# Substitutions in a minibinder against a PTS EIIA domain protein

The target is a PTS EIIA type-4 domain-containing protein from Thermoanaerobacteraceae.

Target sequence: MKVIIVTHGPLARAFVESAKLILGDTVDSYVDIIDFYPYDSMETIKEKIRFQIELLDKRENNVIVLTDLKGGTPFNAAVSLLQDYKFYLIAGINLPMLLEILLTSSEELDSKIIQKIVEIARENITVMYLG

Starting minibinder: SRARRRERRRRILNVLLAQFKEALARGPDSEDARYGLRQIKKSYRRYRELLPDPADRTPEERAIEALLEALARDPDEFLRLVQ

The two are predicted to dock like this:
Amino acid sequence: MKVIIVTHGPLARAFVESAKLILGDTVDSYVDIIDFYPYDSMETIKEKIRFQIELLDKRENNVIVLTDLKGGTPFNAAVSLLQDYKFYLIAGINLPMLLEILLTSSEELDSKIIQKIVEIARENITVMYLG
Amino acid sequence: SRARRRERRRRILNVLLAQFKEALARGPDSEDARYGLRQIKKSYRRYRELLPDPADRTPEERAIEALLEALARDPDEFLRLVQ
Repeated sequence: MKVIIVTHGPLARAFVESAKLILGDTVDSYVDIIDFYPYDSMETIKEKIRFQIELLDKRENNVIVLTDLKGGTPFNAAVSLLQDYKFYLIAGINLPMLLEILLTSSEELDSKIIQKIVEIARENITVMYLG
Repeated sequence: SRARRRERRRRILNVLLAQFKEALARGPDSEDARYGLRQIKKSYRRYRELLPDPADRTPEERAIEALLEALARDPDEFLRLVQ
């Protein structure tokens, strides 16, 4: 299993560092990050994503691309690569989503499990009031 | 095929070199540069594991790989040597 986190600014790095506090340094063996800044282009980000996918063994590995904003440049770059590469693309990363992915065995990963992970991530967004 | 493997190798090496130049442009003593170089080291190690070192490497490819090998071996020492 390979996770690629593509975000505006340093957000992807922060997600990895937070996940390591909870799950330990083995997170580094599963996750790579790509930072998007205003001086980057969509083509630059697209090439960086392709690079990470092409470093993988040709044998089947599940690839999950996580982006921050749906419709942002990182997301659109990843969408453009779906024509040429097989991977799951999820926008709207949060920490519960990332942790659930990392706790899922690569052999169990399929579209049904991905949908369940997204549901868990949405359920962790909540509001509480003090009356 | 062999031709596709060579093309893939060239693309990967070119991206690694570009990322290396980006990291150095941020200043060798910055935390952002150090973090970037650690990511390059990680990617280069994967490159070596997936793409065996064939005898048909060009002199330019060997020069790039030698630079990346020096970085992977000791990033902090390498930074001191190249400023």

Every structure and outcome here is a computed prediction, not a laboratory measurement.

## 1. Y47W

What happens when Y47W enlarges an aromatic side chain on the binder's helix 2?

Prediction: The substitution is expected to hurt. Y47 only grazes target L55, and with W47 the binder cannot be placed reliably on the target. The larger ring may not fit, though so light a contact explains little. The starting design remains the incumbent, the design to beat.

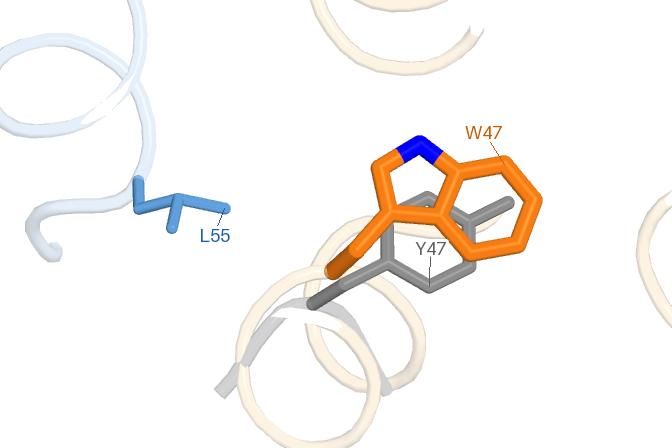
Y47W beside target L55, with the old side chain gray, the new one orange and the target blue. The close-ups each come from a single predicted structure, whose polar contacts are dashed; the text counts only contacts that most of the models share.

## 2. L50E

How does helix 2 respond to a negative charge, introduced by L50E?

Prediction: Predicted affinity falls. L50 rests against target L55, L56 and D57, whereas the mutant has no dependable binding position. Glutamate is probably a poor partner for two leucines and an acidic aspartate. The incumbent keeps L50.

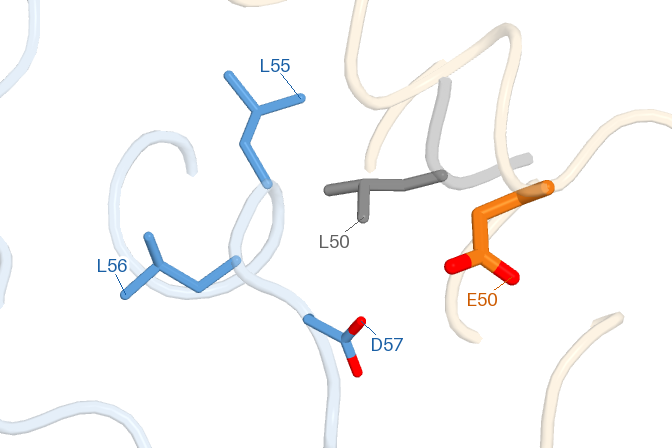
L50E, overlaid on the earlier pose, with target L55, L56 and D57.

## 3. R8Q, Q19R, Y35Q and R46I

What follows from combining R8Q and Q19R on helix 1 with Y35Q and R46I on helix 2?

Prediction: The set is disfavored by the calculation and dropped. In the incumbent, R8 hydrogen-bonds to the backbone of target E54, Q19 brushes target F51, and Y35 lies against target R13 and I33. R46 forms a salt bridge with target D32, close to the target's positive K2. The mutant's placement is uncertain, and any of these substitutions could be responsible.

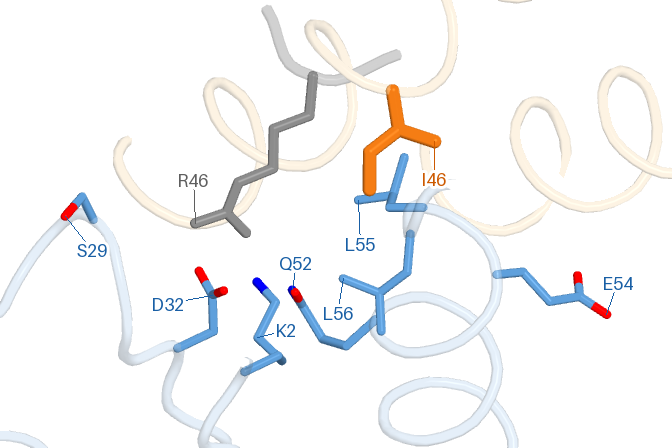
R46I, overlaid on the earlier pose, with target residues including K2, D32 and L55.

## 4. I12L and L51N

What is the effect of I12L on helix 1 together with L51N in a loop?

Prediction: Predicted affinity rises, and this mutant becomes the incumbent. L12 keeps isoleucine's contacts with target F51 and L55 and also reaches E54. Binder S43 gains a hydrogen bond to target Q52, while binder L50 loses target L56 and D57. Position 51 of the binder makes no lasting contact before or after, so leucine's different branching is a plausible cause, though it is not tested alone.

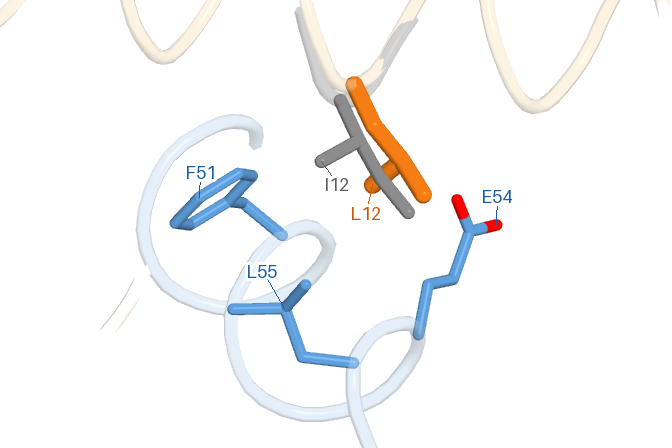
I12L with target F51, E54 and L55.

## 5. E22L and L50Y

How does the binder fare with E22L on helix 1 and L50Y on helix 2?

Prediction: The pair is predicted to destabilize the complex severely, so the incumbent stands. E22 forms a salt bridge with target K48, despite the target's acidic D40 nearby, and L50 leans on target L55. No convincing arrangement emerges for the mutant. Leucine cannot make that bridge, and tyrosine may be too bulky, but the effects cannot be separated.

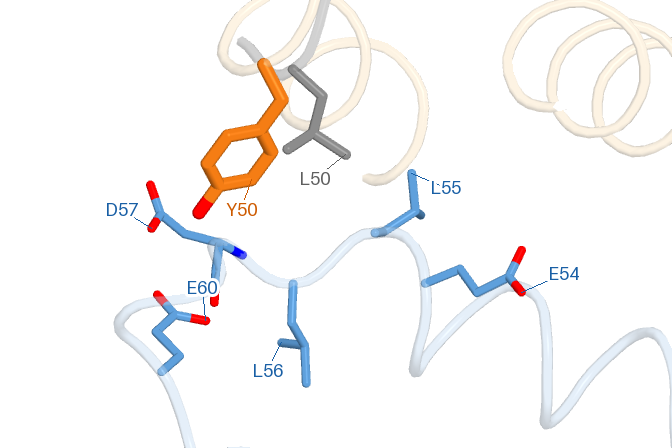
L50Y, overlaid on the earlier pose, with target E54, L55, L56, D57 and E60.

## 6. A18L

What does A18L, a larger nonpolar side chain on helix 1, do?

Prediction: It is expected to help, and it is carried forward. A18 has no regular partner, while L18 lightly touches target T44 and K48. The hydrogen bond from binder S43 to target Q52 disappears, so it seems dispensable. Leucine may cover a little more surface, although such faint contacts hardly explain the gain.

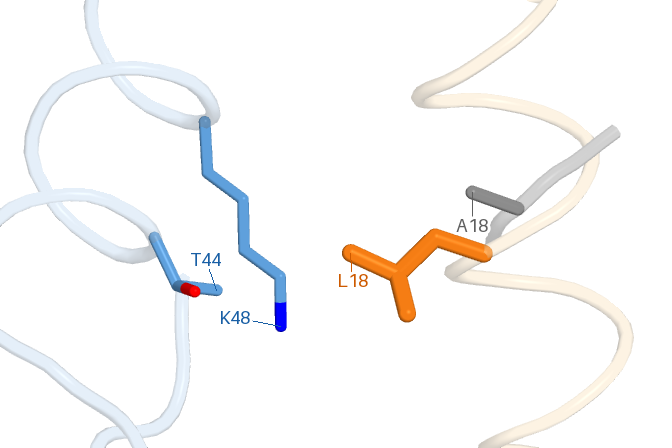
A18L with target T44 and K48.

## 7. L18V, K42M, R46E and Y47F

What if L18V on helix 1 accompanies K42M, R46E and Y47F on helix 2?

Prediction: Predicted affinity is far lower, and none is kept. K42 hydrogen-bonds to the backbone of target D28 and V31 and pairs with target D32. The incumbent's R46 meets target L55 and E60, while L18 and Y47 make only glancing contacts. The mutant finds no reliable placement. Losing positive charges and adding a negative one near target acids is a likely cause, though no substitution is isolated.

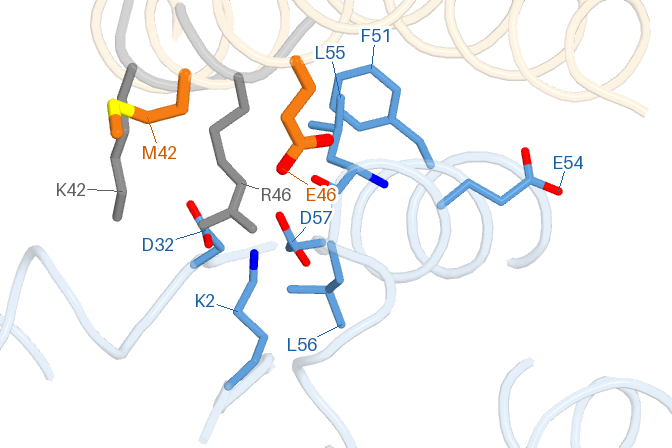
K42M and R46E, overlaid on the earlier pose, with target residues including K2, D32 and L55.

## 8. Y35D

What comes of Y35D, which trades a ring on helix 2 for a short acid?

Prediction: The calculation strongly disfavors it, and Y35 stays. Tyrosine lies against target R13 and I33; with aspartate, the binding geometry is unresolved. An acid might seem a natural partner for arginine, but this spot apparently needs the broad packing surface that a ring supplies.

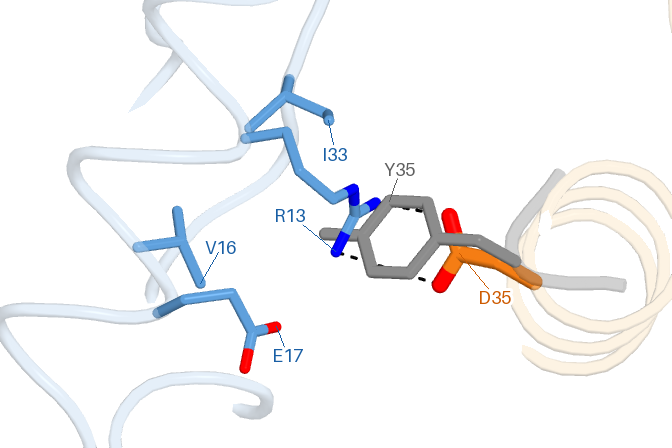
Y35D with target R13, V16, E17 and I33.

## 9. E22I and E31G

What happens when E22I on helix 1 and E31G on helix 2 remove two acids?

Prediction: Predicted affinity falls sharply, leaving the incumbent in place. E22 pairs with target K48 and E31 with target R13. Neither replacement can form a salt bridge, and the mutant has no well-defined position. Glycine may also loosen the helix. Both mutants that replace E22 fare badly, but each carries a second substitution.

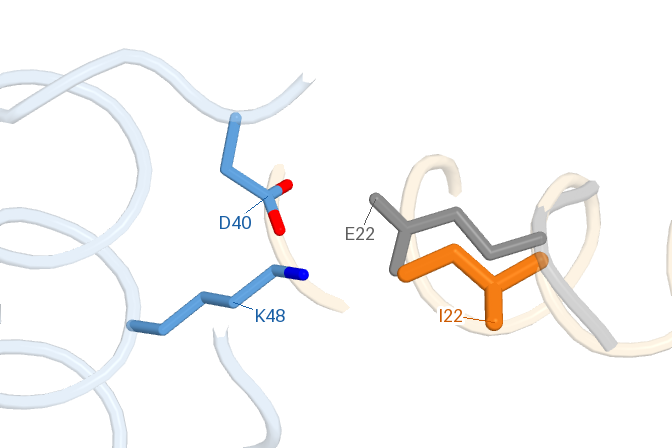
E22I, overlaid on the earlier pose, with target D40 and K48.

## 10. R46F and L50H

How do two new rings on helix 2, R46F and L50H, affect the complex?

Prediction: They are expected to hurt greatly and are discarded. F46 sits against target L55 and L56 and removes a positive charge near target K2, but gives up arginine's salt bridge to target E60. H50 only skims target L55 and D57, where leucine packed against L55, and binder L12 also loses L55. The new packing apparently cannot repay these losses.

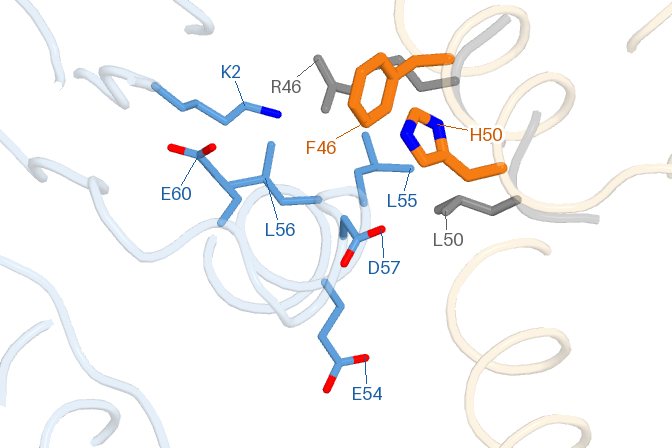
R46F and L50H with target residues including K2, L55, L56 and E60.

## 11. L12F, N14L, L18E and K42R

Where do L12F, N14L and L18E on helix 1, plus K42R on helix 2, take the design?

Prediction: Predicted affinity is much lower, so the incumbent holds. L12 nestles against target F51 and L55, L18 brushes target T44 and K48, K42 engages target D28, V31 and D32, and N14 has no stable partner. The mutant cannot be positioned with confidence. Phenylalanine may crowd its site, or arginine may miss lysine's hydrogen-bond geometry; the cause remains open.

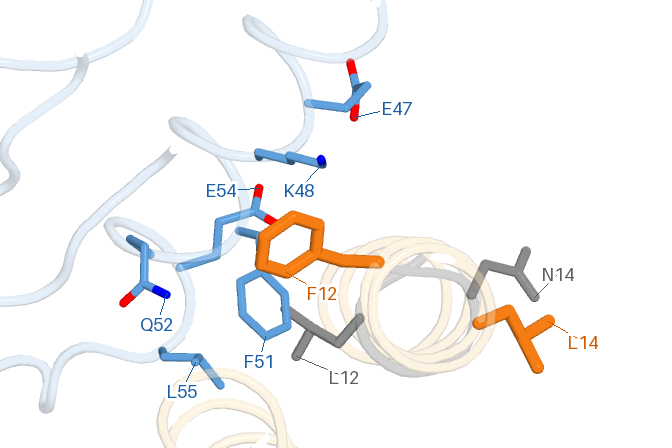
L12F and N14L, overlaid on the earlier pose, with target residues including F51, E54 and L55.

## 12. E7A and L16F

What do E7A and L16F, both on helix 1, bring about?

Prediction: They are predicted to stabilize the complex, and both join the incumbent. F16 contacts target F51, as leucine did, and binder Q19 now settles against that ring too. Neither E7 nor A7 holds a target contact. Packing between aromatic rings could explain the gain, though alanine's preference for helices may contribute.

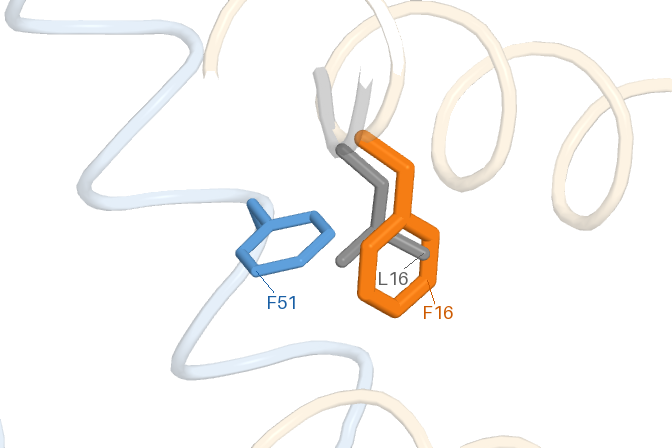
L16F with target F51.

## 13. D29G, L50I, P54T and L81A

What results from the loop substitutions D29G and P54T, with L50I on helix 2 and L81A on helix 4?

Prediction: The calculation favors this mutant, which becomes the incumbent. I50 retains leucine's contact with target L55 but not with L56. The other positions have no persistent target contact in either form. The contacts do not explain the improvement, and no single substitution can take credit.

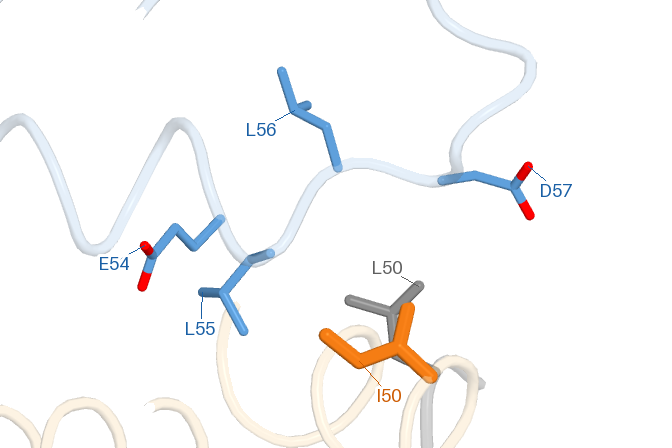
L50I with target E54, L55, L56 and D57.

## 14. Q19E

What happens when Q19E turns an amide on helix 1 into an acid?

Prediction: Predicted affinity is about the same, and the incumbent keeps Q19. Glutamine rests on target F51, whereas glutamate lies against target K48 and forms a salt bridge with it. The new charge pair may simply offset the lost packing.

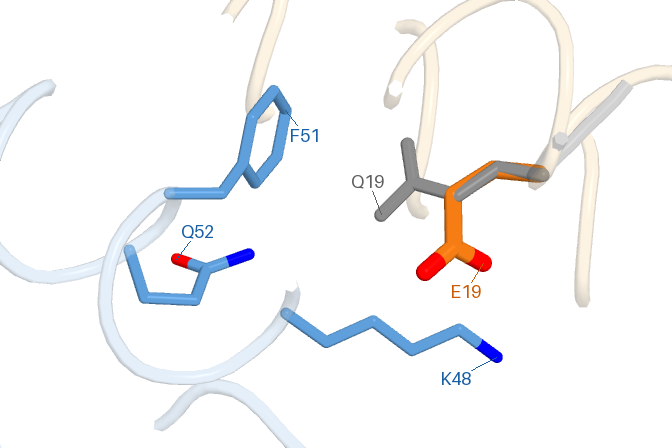
Q19E with target K48, F51 and Q52.

## 15. Q19E and L24I

How does Q19E fare alongside L24I, also on helix 1?

Prediction: The calculation shows no clear preference, and neither is adopted. E19 again exchanges target F51 for a salt bridge with target K48. Binder position 24 has no consistent target contact as leucine or isoleucine, which fits its apparent lack of effect.

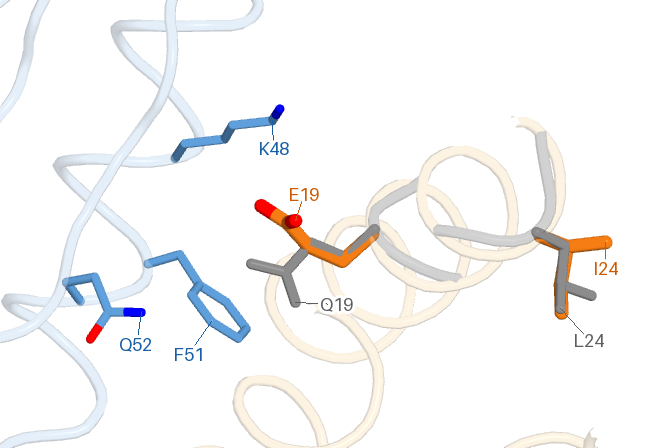
Q19E and L24I with target K48, F51 and Q52.

## 16. R11E

What does reversing a charge on helix 1 with R11E do?

Prediction: It is predicted to destabilize the complex, so R11 stays. Arginine forms a salt bridge with target E54 while sitting near the target's positive R50. E11 engages neither. Binder R8 picks up a salt bridge to E54, but apparently does not make up for the loss.

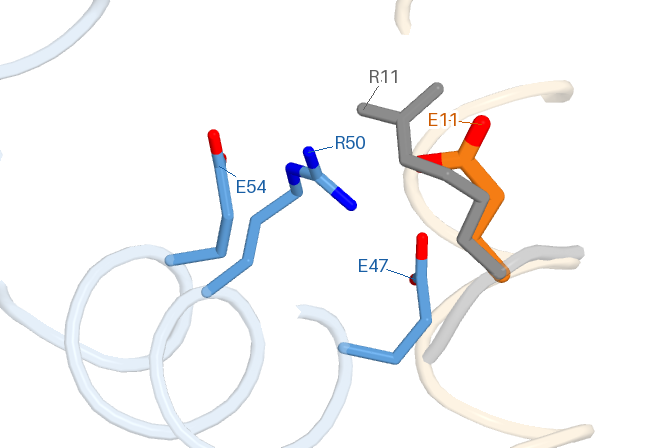
R11E with target E47, R50 and E54.

## What this target asks of a binder

The best design carries I12L, L51N, A18L, E7A, L16F, D29G, L50I, P54T and L81A. Its predicted affinity is far higher than the starting design's, and its interface is modelled with confidence.

Final sequence: SRARRRARRRRLLNVFLLQFKEALARGPGSEDARYGLRQIKKSYRRYREINPDTADRTPEERAIEALLEALARDPDEFLRAVQ

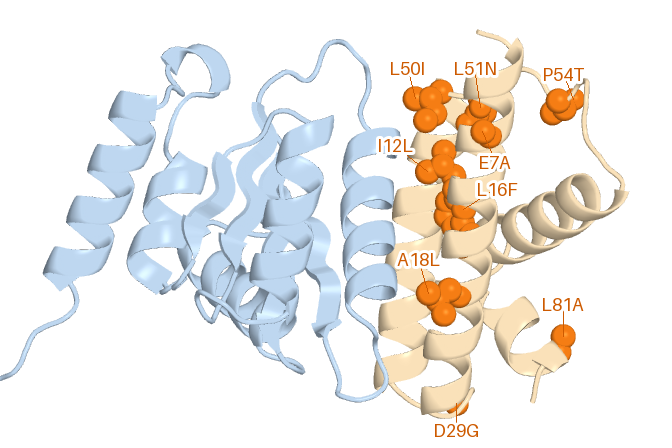
The final complex, with the target pale blue, the binder pale orange and side chains that differ from the start as orange spheres.

The predictions favor mostly nonpolar cover for target F51 and L55. Binder L12, V15, F16, Q19 and S43 surround F51, while L12 and I50 meet L55. On the binder, leucine is preferred to alanine at position 18, and position 19 accepts glutamine or glutamate. Position 50 suits leucine or isoleucine; glutamate is disfavored there, as are the combinations containing tyrosine or histidine.

Around this patch, the favored designs keep complementary charges: binder R11 with target E54, binder E22 with target K48, and binder E31 and D32 with target R13. They also keep binder K42, which reaches target D32 and the nearby backbone, and binder Y35, whose ring covers target R13 and I33.

The predictions argue against an acid at binder position 11 or 35 and against tryptophan at 47. Replacing binder E22, E31, K42 or R46 also looks risky, although that evidence comes only from mutants with more than one substitution.